# Building a minibinder for a Deinococcus N-acetyltransferase, swap by swap

The target is an N-acetyltransferase from Deinococcus; the sequence used here may be one domain of it.

Target sequence: MQKTITYLEMKSPDQLKPKHHPEHVLEVRVCKHQDYRLNRFFYQWIGSAYRWTDRLPWSDEKWQEMCEQPGVHLAIVYLDHTPIGYAELWEHPQECEIKFFGLADRYIGRGLGGPALTRVIEAAWSLGAHRVFLNTCDWDHPNALKNYLARGFQVYHEETV

Starting binder, 63 residues: ESEEEELRRKLRRFIPWLYRVVLKRKGKEMSSKEQRKFSKFLKGLTIDQLFKLYYFLYNKLNR

Folding the sequences together gives this model.
């Protein structure tokens, strides 16, 4: 069984193709304090819809070491003051990785993905990055790649495993 | 102010944290004296050397 990993980048904020929801203004807020238990909570809650499993067996110590690195940011997606999803942004000296992005299952398929991703990308650029990048697996969600491409990301590498 | 100064500030914040975790996973830690010596060592590096060190340590922890 083959898995395709697509590597995506945006090299300028001007490449962002924003999407707005016709009825809702989504908000993304980057947490100013690190707490690995929040990262774990969102990973477990949100990630269940995307089959995220790699971090589930981590010890508390490993969760803390990974999620509380100086450049790791938790960004929460809100709809009407309610958390509905999140992103984990990994800031490097000159670039930002979107490590995870997702919405809770009940909000998938409702036209919220594009608007939410728009706000997440804006948050990534606000960290002072010169490049935003990520990778996505075709096993995660069938429309994830389409959403990233629609926001202006460009493929720079593909890998089949 | 300058792009290089901002970059050096980020690298000097990120590298010591990464290095401490690498050492901890090997059962080691730095004394206060060793931490000061490491900080002085970082100040003597070029920006290119700091980048290489950052990614070396980052990859040891995250790959």
């Amino acid at each position: 069984m083959q898995k395709t990993i697509t590597y995506l980048e945006m090299k300028s904020p001007d490449q962002l193709k924003p999407k707005h929801h016709p009825e809702h203004v989504l908000e993304v807020r980057v947490c100013k304090h690190q707490d690995y238990r929040l990262n774990r909570f969102f990973y477990q809650w949100i990630g269940s819809a995307y089959r995220w499993t790699d971090r589930l067996p981590w010890s508390d110590e490993k969760w803390q070491e990974m999620c509380e690195q100086p450049g790791v940011h938790l960004a929460i997606v809100y709809l009407d003051h309610t958390p509905i999803g999140y992103a984990e942004l990994w800031e490097h000296p000159q670039e930002c990785e979107i490590k995870f992005f997702g919405l809770a299952d009940r909000y998938i398929g409702r036209g919220l993905g594009g608007p939410a991703l728009t706000r997440v990308i804006e948050a990534a650029w606000s960290l002072g990055a010169h490049r935003v990048f990520l990778n996505t697996c075709d096993w995660d969600h069938p429309n994830a790649l389409k959403n990233y491409l629609a926001r202006g990301f460009q493929v720079y590498h593909e890998e089949t495993v | 102010e300058s792009e290089e100064e901002e970059l050096r500030r980020k690298l000097r914040r990120f590298i010591p944290w990464l290095y401490r975790v690498v050492l901890k996973r090997k059962g080691k830690e730095m004394s206060s004296k060793e931490q000061r010596k490491f900080s002085k060592f970082l100040k003597g590096l070029t920006i290119d050397q700091l980048f290489k060190l950052y990614y070396f340590l980052y990859n040891k922890l995250n790959r």

Structures and outcomes alike were computed, not measured: each verdict on binding comes from how favorable the interface looked in a predicted structure, so whether any of these designs really binds is unknown.

## Helix 1 against the proline loops

The first variant combined four swaps in the starting design: L to G at position 7, L to E at 11, R to G at 13 and F to A at 51. In the binder, L7 and F51 both packed against the target's P93 and Q94, L11 sat on P93, and R13 hydrogen-bonded to the backbone of P70. Predicted binding was greatly reduced. The model no longer placed the binder with confidence, so the new contacts can't be read. A likely reason is the loss of greasy surface around P93, though the four swaps can't be separated.

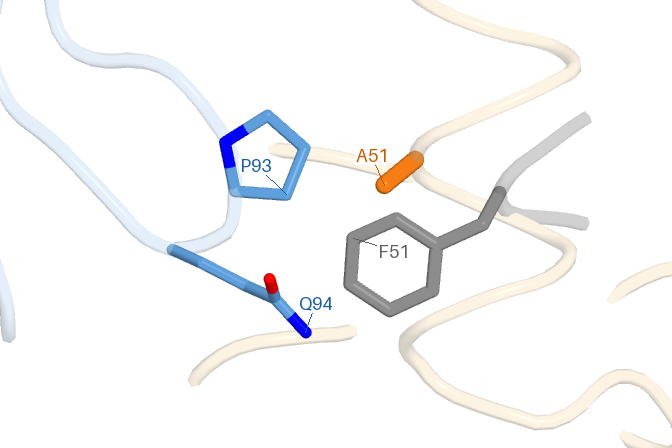
F to A at position 51, near the target's P93 and Q94, with the old side chain in gray, the new one in orange and the target's residues in blue. Dashes in these pictures mark polar contacts in a single prediction; only those that persist from model to model count as bonds in the text.

Next came a single swap, F to S at position 14. In helix 1 of the binder, F14 lay against the target's P70, G71, E91 and H92, bridging two loops and a strand. Predicted binding was reduced. S14 only grazed P70, and the other three contacts were gone. Serine is small and polar, so it probably can't cover the surface that the aromatic ring had covered.

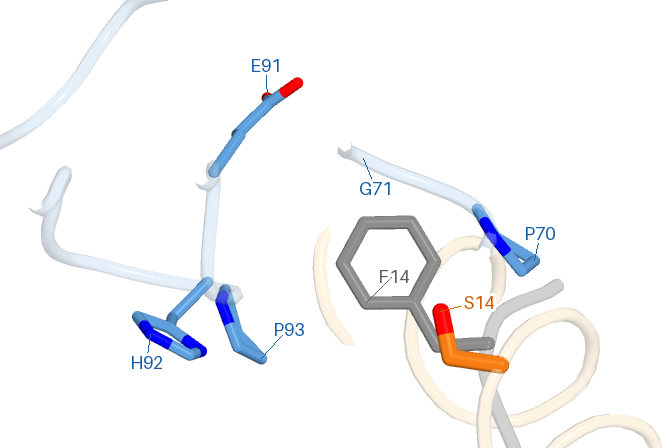
F to S at position 14, with the target's P70, G71, E91, H92 and P93.

The third variant again started from the original design, still the running best. It carried L to R at position 7, F to V at 14, V to L at 21 and F to W at 51. The old V21 packed on the target's E65; the other three residues had the contacts already described. Predicted binding fell by a large margin, and the binder's placement was again too uncertain to interpret. Arginine puts a charge where leucine had met P93, and valine is smaller than phenylalanine; either could have hurt, but the set doesn't say which did.

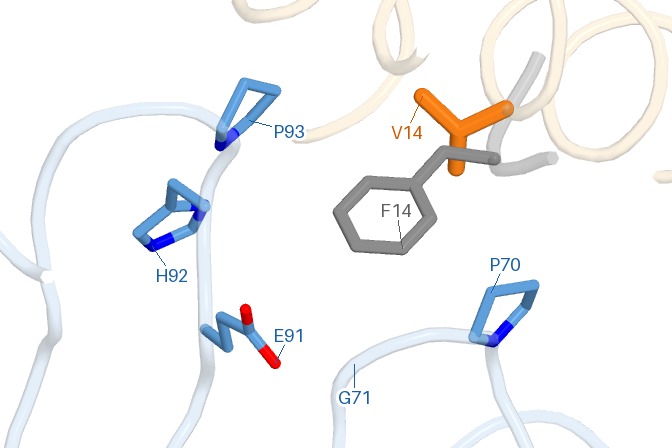
F to V at position 14, with the target's P70, G71, E91, H92 and P93.

## Helix 3 and its polar contacts

Y to R at position 55 was tested alone. Y55, in helix 3 of the binder, made a hydrogen bond to the target's E95. Predicted binding was reduced. R55 held no lasting contact with the target, and two neighbors lost some of theirs: Y54 its packing on H92, and N62 its packing on W90. Opposite charges might have been expected to draw arginine to E95, but here the charge didn't make up for the lost tyrosine.

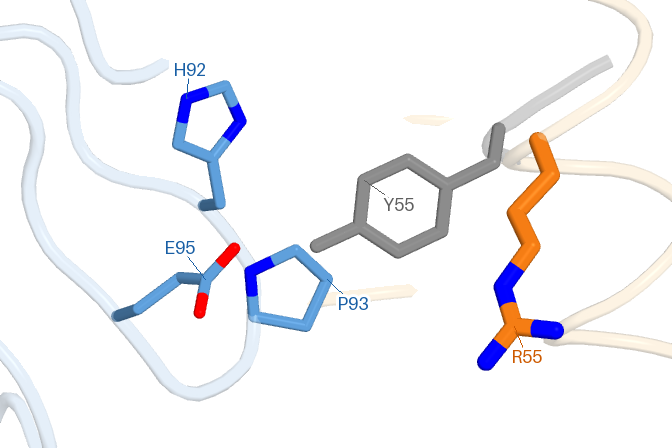
Y to R at position 55, with the target's H92, P93 and E95.

Another group of four followed: L to F at position 7, Y to S at 55, L to E at 61 and N to F at 62. Before the swaps, L61 just brushed the target's M66, while N62 hydrogen-bonded to Q69 and packed on W90. Predicted binding dropped sharply, with no reliable placement to read contacts from. Glutamate at 61 would put a negative charge near the nonpolar M66, a plausible problem, but the other three swaps are equally open to blame.

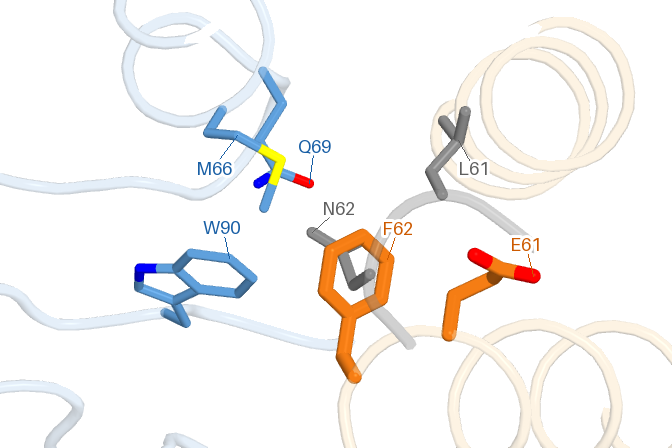
L to E at position 61 and N to F at position 62, with the target's M66, Q69 and W90.

## The lysine facing E91

K to N at position 10 was a single swap in helix 1. K10 formed a salt bridge with the target's E91 and also packed on P93. Predicted binding was greatly reduced. N10 kept the contact with P93 but not the salt bridge. R13 picked up a salt bridge with E91 instead, while K24 lost its own salt bridges with E61 and E65. Asparagine carries no charge, so the simplest inference is that E91 needs a positive partner at this very position.

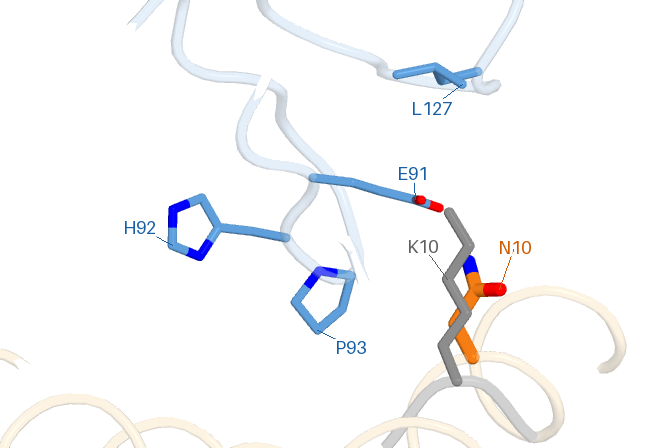
K to N at position 10, with the target's E91, H92, P93 and L127.

## The middle of helix 1

The next variant held F to Y at position 14, L to A at 18, K to G at 24 and L to A at 61. L18 had only skimmed the target's Q69, and K24 had packed on E65 and formed salt bridges with E61 and E65. Predicted binding was much reduced. Y14 packed on P70, H92 and P93 but gave up G71 and E91; A18 and G24 made no lasting contact, and A61 still brushed M66. The loss of K24's charge beside two glutamates may have contributed, as may any of the other swaps.

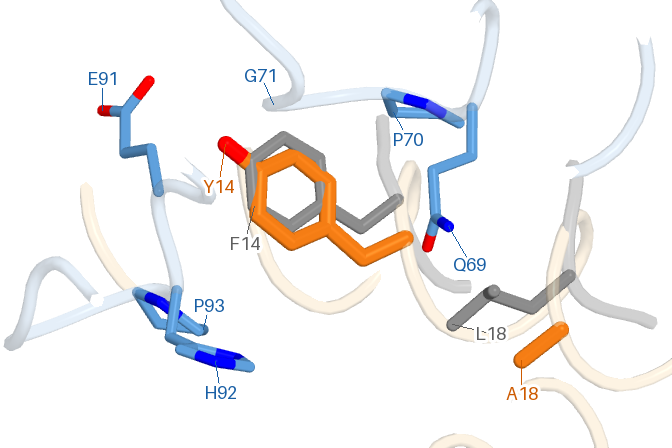
F to Y at position 14 and L to A at position 18, with the target's Q69, P70, G71, E91, H92 and P93.

Then came R to I at position 13, F to T at 14, W to G at 17 and L to Y at 18. W17 was a broad contact, lying across the target's E65, E68, Q69 and P70. Predicted binding was again reduced by a wide margin, and the model gave no dependable placement. Two large aromatic side chains vanished at once, which is probably the heart of it, though the variant can't divide the blame.

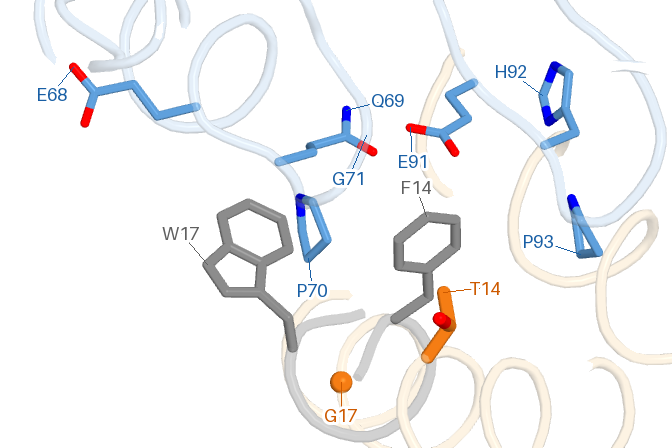
F to T at position 14 and W to G at position 17, with the target's E68, Q69, P70, G71, E91, H92 and P93.

## Around P93

F to I at position 51 was tried alone on the original design. F51, in helix 3 of the binder, packed on the target's P93 and Q94. Predicted binding was improved, and I51 was carried forward. The new side chain touched P93 and Q94 only lightly. Elsewhere, K10 gained packing on E91 and Y55 gained packing on P93, while F14 let go of H92. Isoleucine is smaller but still greasy, which may have let the neighbors settle closer; the contacts alone don't prove it.

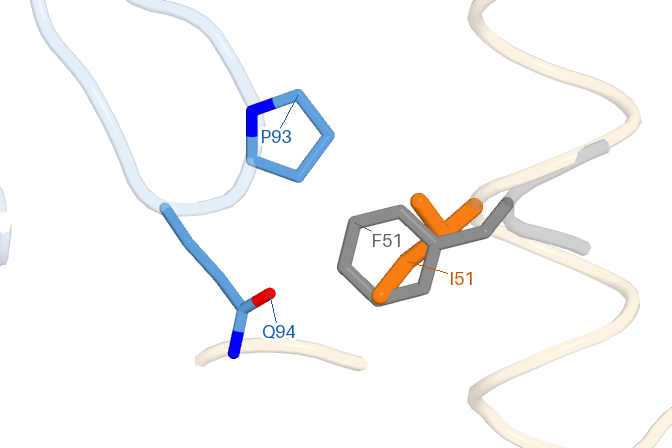
F to I at position 51, with the target's P93 and Q94.

On that new running best, L to A at position 11 was a single swap. L11 packed on the target's P93. Predicted binding was essentially unchanged, so leucine stayed. A11 touched P93 only faintly, and the surrounding contacts reshuffled: R13 hydrogen-bonded to the backbone of P70 and F14 regained H92, while Y55 lost P93 and K24 lost its salt bridge with E61. Alanine is still nonpolar, and these gains and losses may roughly cancel.

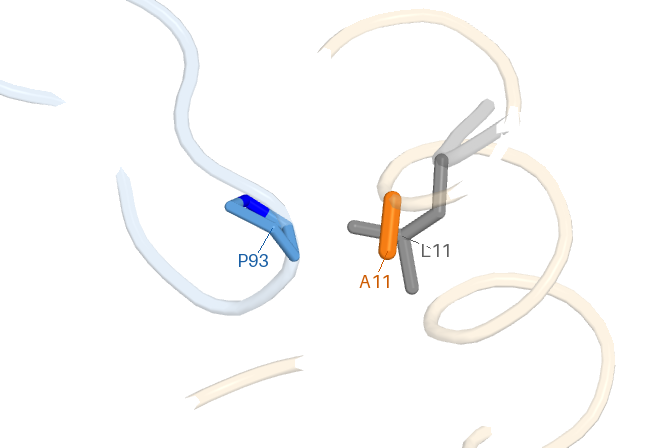
L to A at position 11, with the target's P93.

The next group was R to W at position 13, F to Y at 14, R to N at 25 and Y to L at 54. In the running best, R13 barely reached the target's P70, R25 formed a salt bridge with E65, and Y54 hydrogen-bonded to H92 while packing on H92 and P93. Predicted binding was greatly reduced, and the pose was too uncertain to trust. Asparagine can't form R25's salt bridge and leucine can't form Y54's hydrogen bond, so both are suspects.

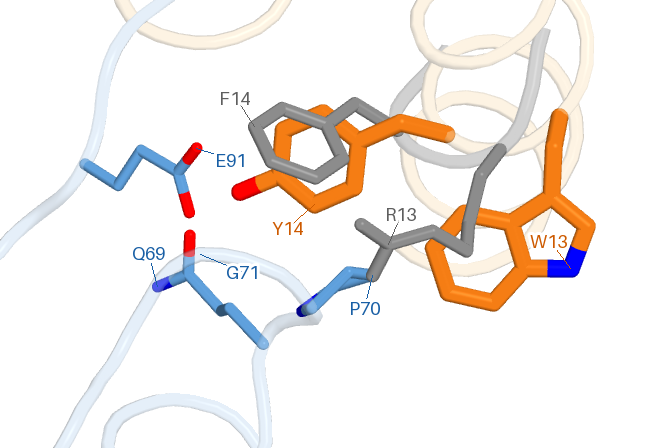
R to W at position 13 and F to Y at position 14, laid onto the earlier design's pose, with the target's Q69, P70, G71 and E91.

## The far end of helix 3 and the outer faces

This variant had R to K at position 9, V to T at 21, F to E at 56 and N to M at 62. R9 and F56 had no steady contact with the target; V21 packed on E65, and N62 packed on M66 and W90 with a hydrogen bond to Q69. Predicted binding was improved, and all four swaps were carried forward. T21 still packed on E65, and M62 kept M66 and W90 without the hydrogen bond. K24 lost its salt bridges and Y55 its packing on H92, so contacts don't explain the gain. Methionine's greasier side chain may suit M66 and W90 better, but no single swap can take the credit.

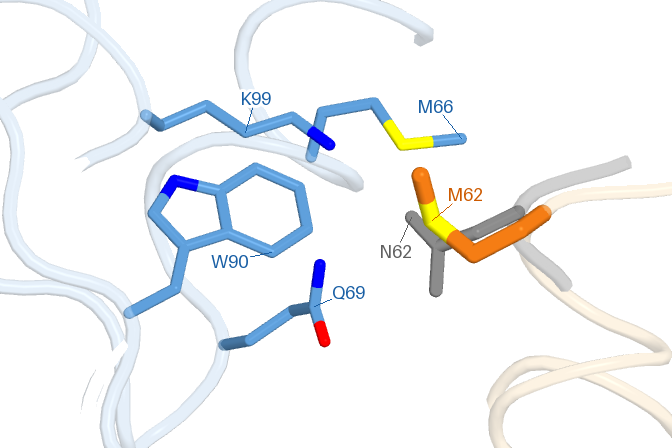
N to M at position 62, with the target's M66, Q69, W90 and K99.

Next were E to R at position 3, R to G at 13, L to H at 18 and K to Q at 24. E3 hydrogen-bonded to the target's H130; R13, L18 and K24 made only faint contacts, with P70, Q69 and E61 respectively. Predicted binding was reduced. R3 kept its hydrogen bond and packed on H130, and H18 gained one to Q69, but Q24 lost touch with the target and L61 no longer packed on Q69. Extra polar contacts evidently didn't compensate; which swap did the harm is unclear.

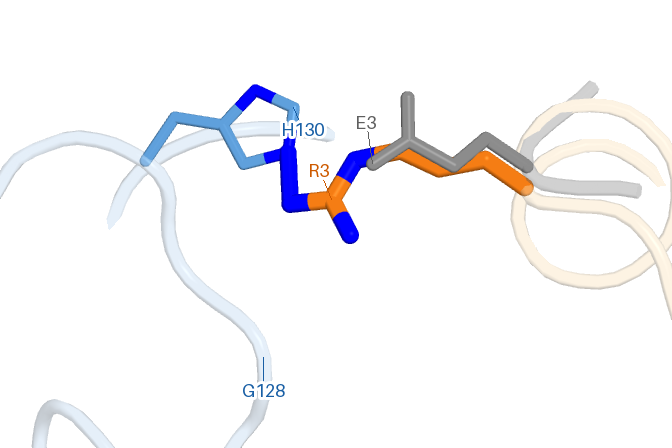
E to R at position 3, with the target's G128 and H130.

E to D at position 34 was a lone swap in helix 2, where E34 had no steady contact with the target. Predicted binding was essentially unchanged, and glutamate stayed. D34 didn't touch the target either. The swap keeps the negative charge and sits away from the interface, which fits the flat result.

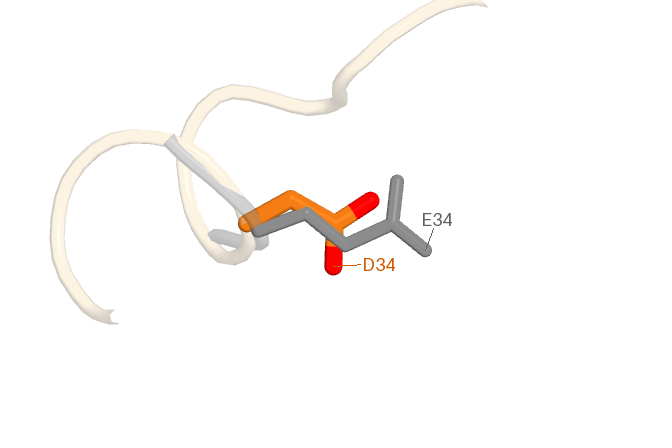
E to D at position 34, where no target residue is close enough to be drawn.

## W90 and its neighbors

The following variant joined E to K at position 6, Y to K at 19, V to L at 22 and Y to F at 58. The first three positions had no steady contact with the target, while Y58 packed on W90 and H92. Predicted binding was improved, and all four swaps were carried forward. F58 kept both contacts, and L61 gained packing on M66. Phenylalanine keeps the aromatic ring and drops a polar group, which may suit W90, but the three outer swaps could have helped too.

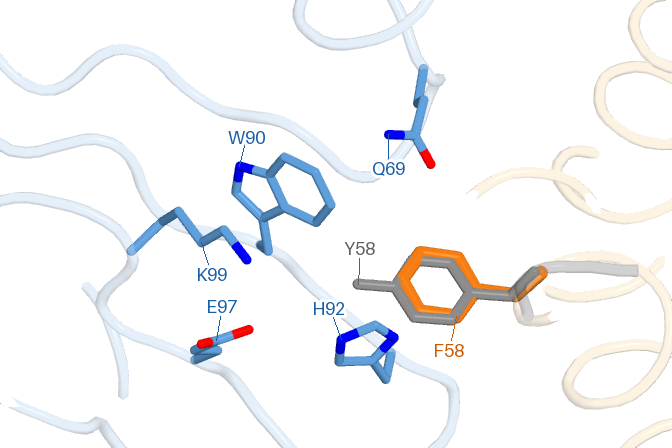
Y to F at position 58, with the target's Q69, W90, H92, E97 and K99.

R to I at position 13, W to K at 17, Y to H at 54 and M to W at 62 came next. In this running best, W17 packed on the target's E68, Q69 and P70, and M62 on M66 and W90. Predicted binding was reduced. I13 packed on P70 and W62 added the target's W58, but K17 kept only P70, H54 lost its packing on H92, and K10 lost its packing on P93. Trading W17's broad aromatic surface for a lysine is a likely cost, though not an isolated one.

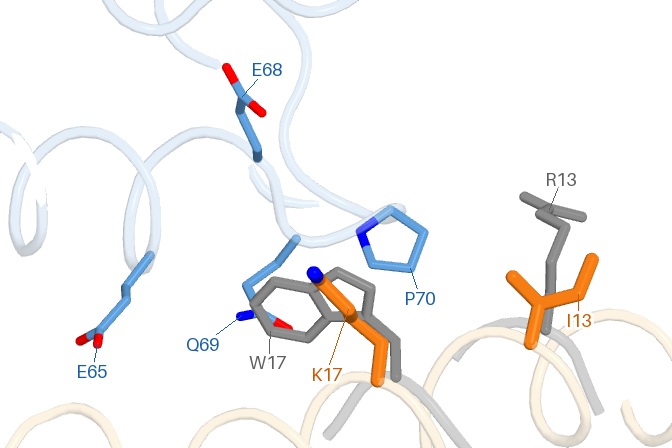
R to I at position 13 and W to K at position 17, with the target's E65, E68, Q69 and P70.

The next variant brought F to Y at position 14, K to E at 26, L to M at 53 and M to N at 62. F14 packed on the target's P70, G71 and E91; K26 and L53 had no steady contact. Predicted binding was greatly reduced. Y14 gained a hydrogen bond to E91 and N62 regained one to Q69, yet K10 lost its packing on E91 and P93 and its hydrogen bond to the backbone of P93. The tyrosine may compete with K10 for E91, but that remains a guess within a group of four.

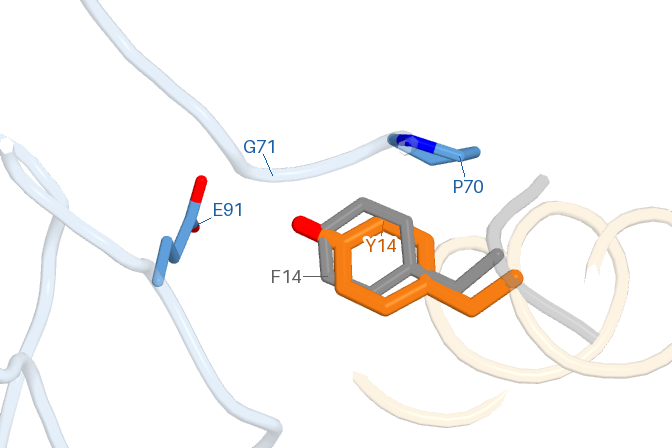
F to Y at position 14, with the target's P70, G71 and E91.

## What this target wants from a binder

The best design overall was therefore the one that added K6, K19, L22 and F58 to the earlier gains of I51, K9, T21, E56 and M62. Its predicted binding was far better than the starting design's.

Final binder: ESEEEKLRKKLRRFIPWLKRTLLKRKGKEMSSKEQRKFSKFLKGLTIDQLIKLYYELFNKLMR

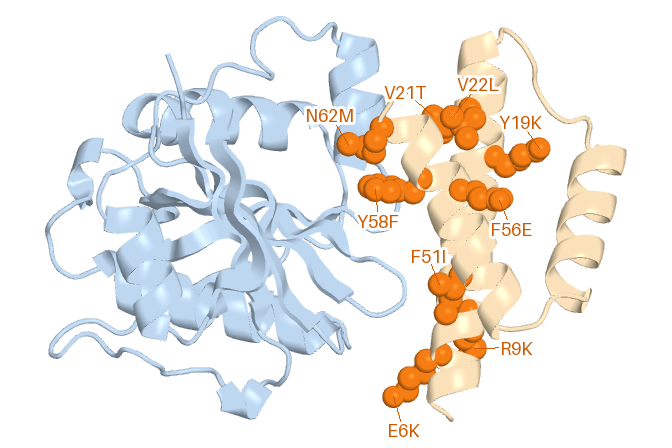
The whole final complex, with the target in pale blue, the binder in pale orange and the side chains that differ from the start as orange spheres.

The predictions favor a positive lysine at position 10, facing the target's E91; losing it alone was very costly. They favor a large aromatic at 14, over P70, G71 and E91. Serine there was worse by itself, and every group containing tyrosine, valine or threonine also lost. Tyrosine at 55, bonded to E95, was clearly better than arginine.

Around P93, a greasy side chain of moderate size at 51 did best: isoleucine beat phenylalanine outright. Position 11 tolerated alanine, while glutamate appeared only in a failed group. L7, W17 and Y54 are best kept, since every group that changed them lost, but none was tested alone. Near M66 and W90, methionine at 62 and phenylalanine at 58 each arrived in an improved group, which makes nonpolar side chains there promising rather than proven.

What to avoid, on these predictions, is giving up K10's charge or shrinking the ring at 14. New hydrogen bonds are also a poor guide by themselves: several losing variants gained them.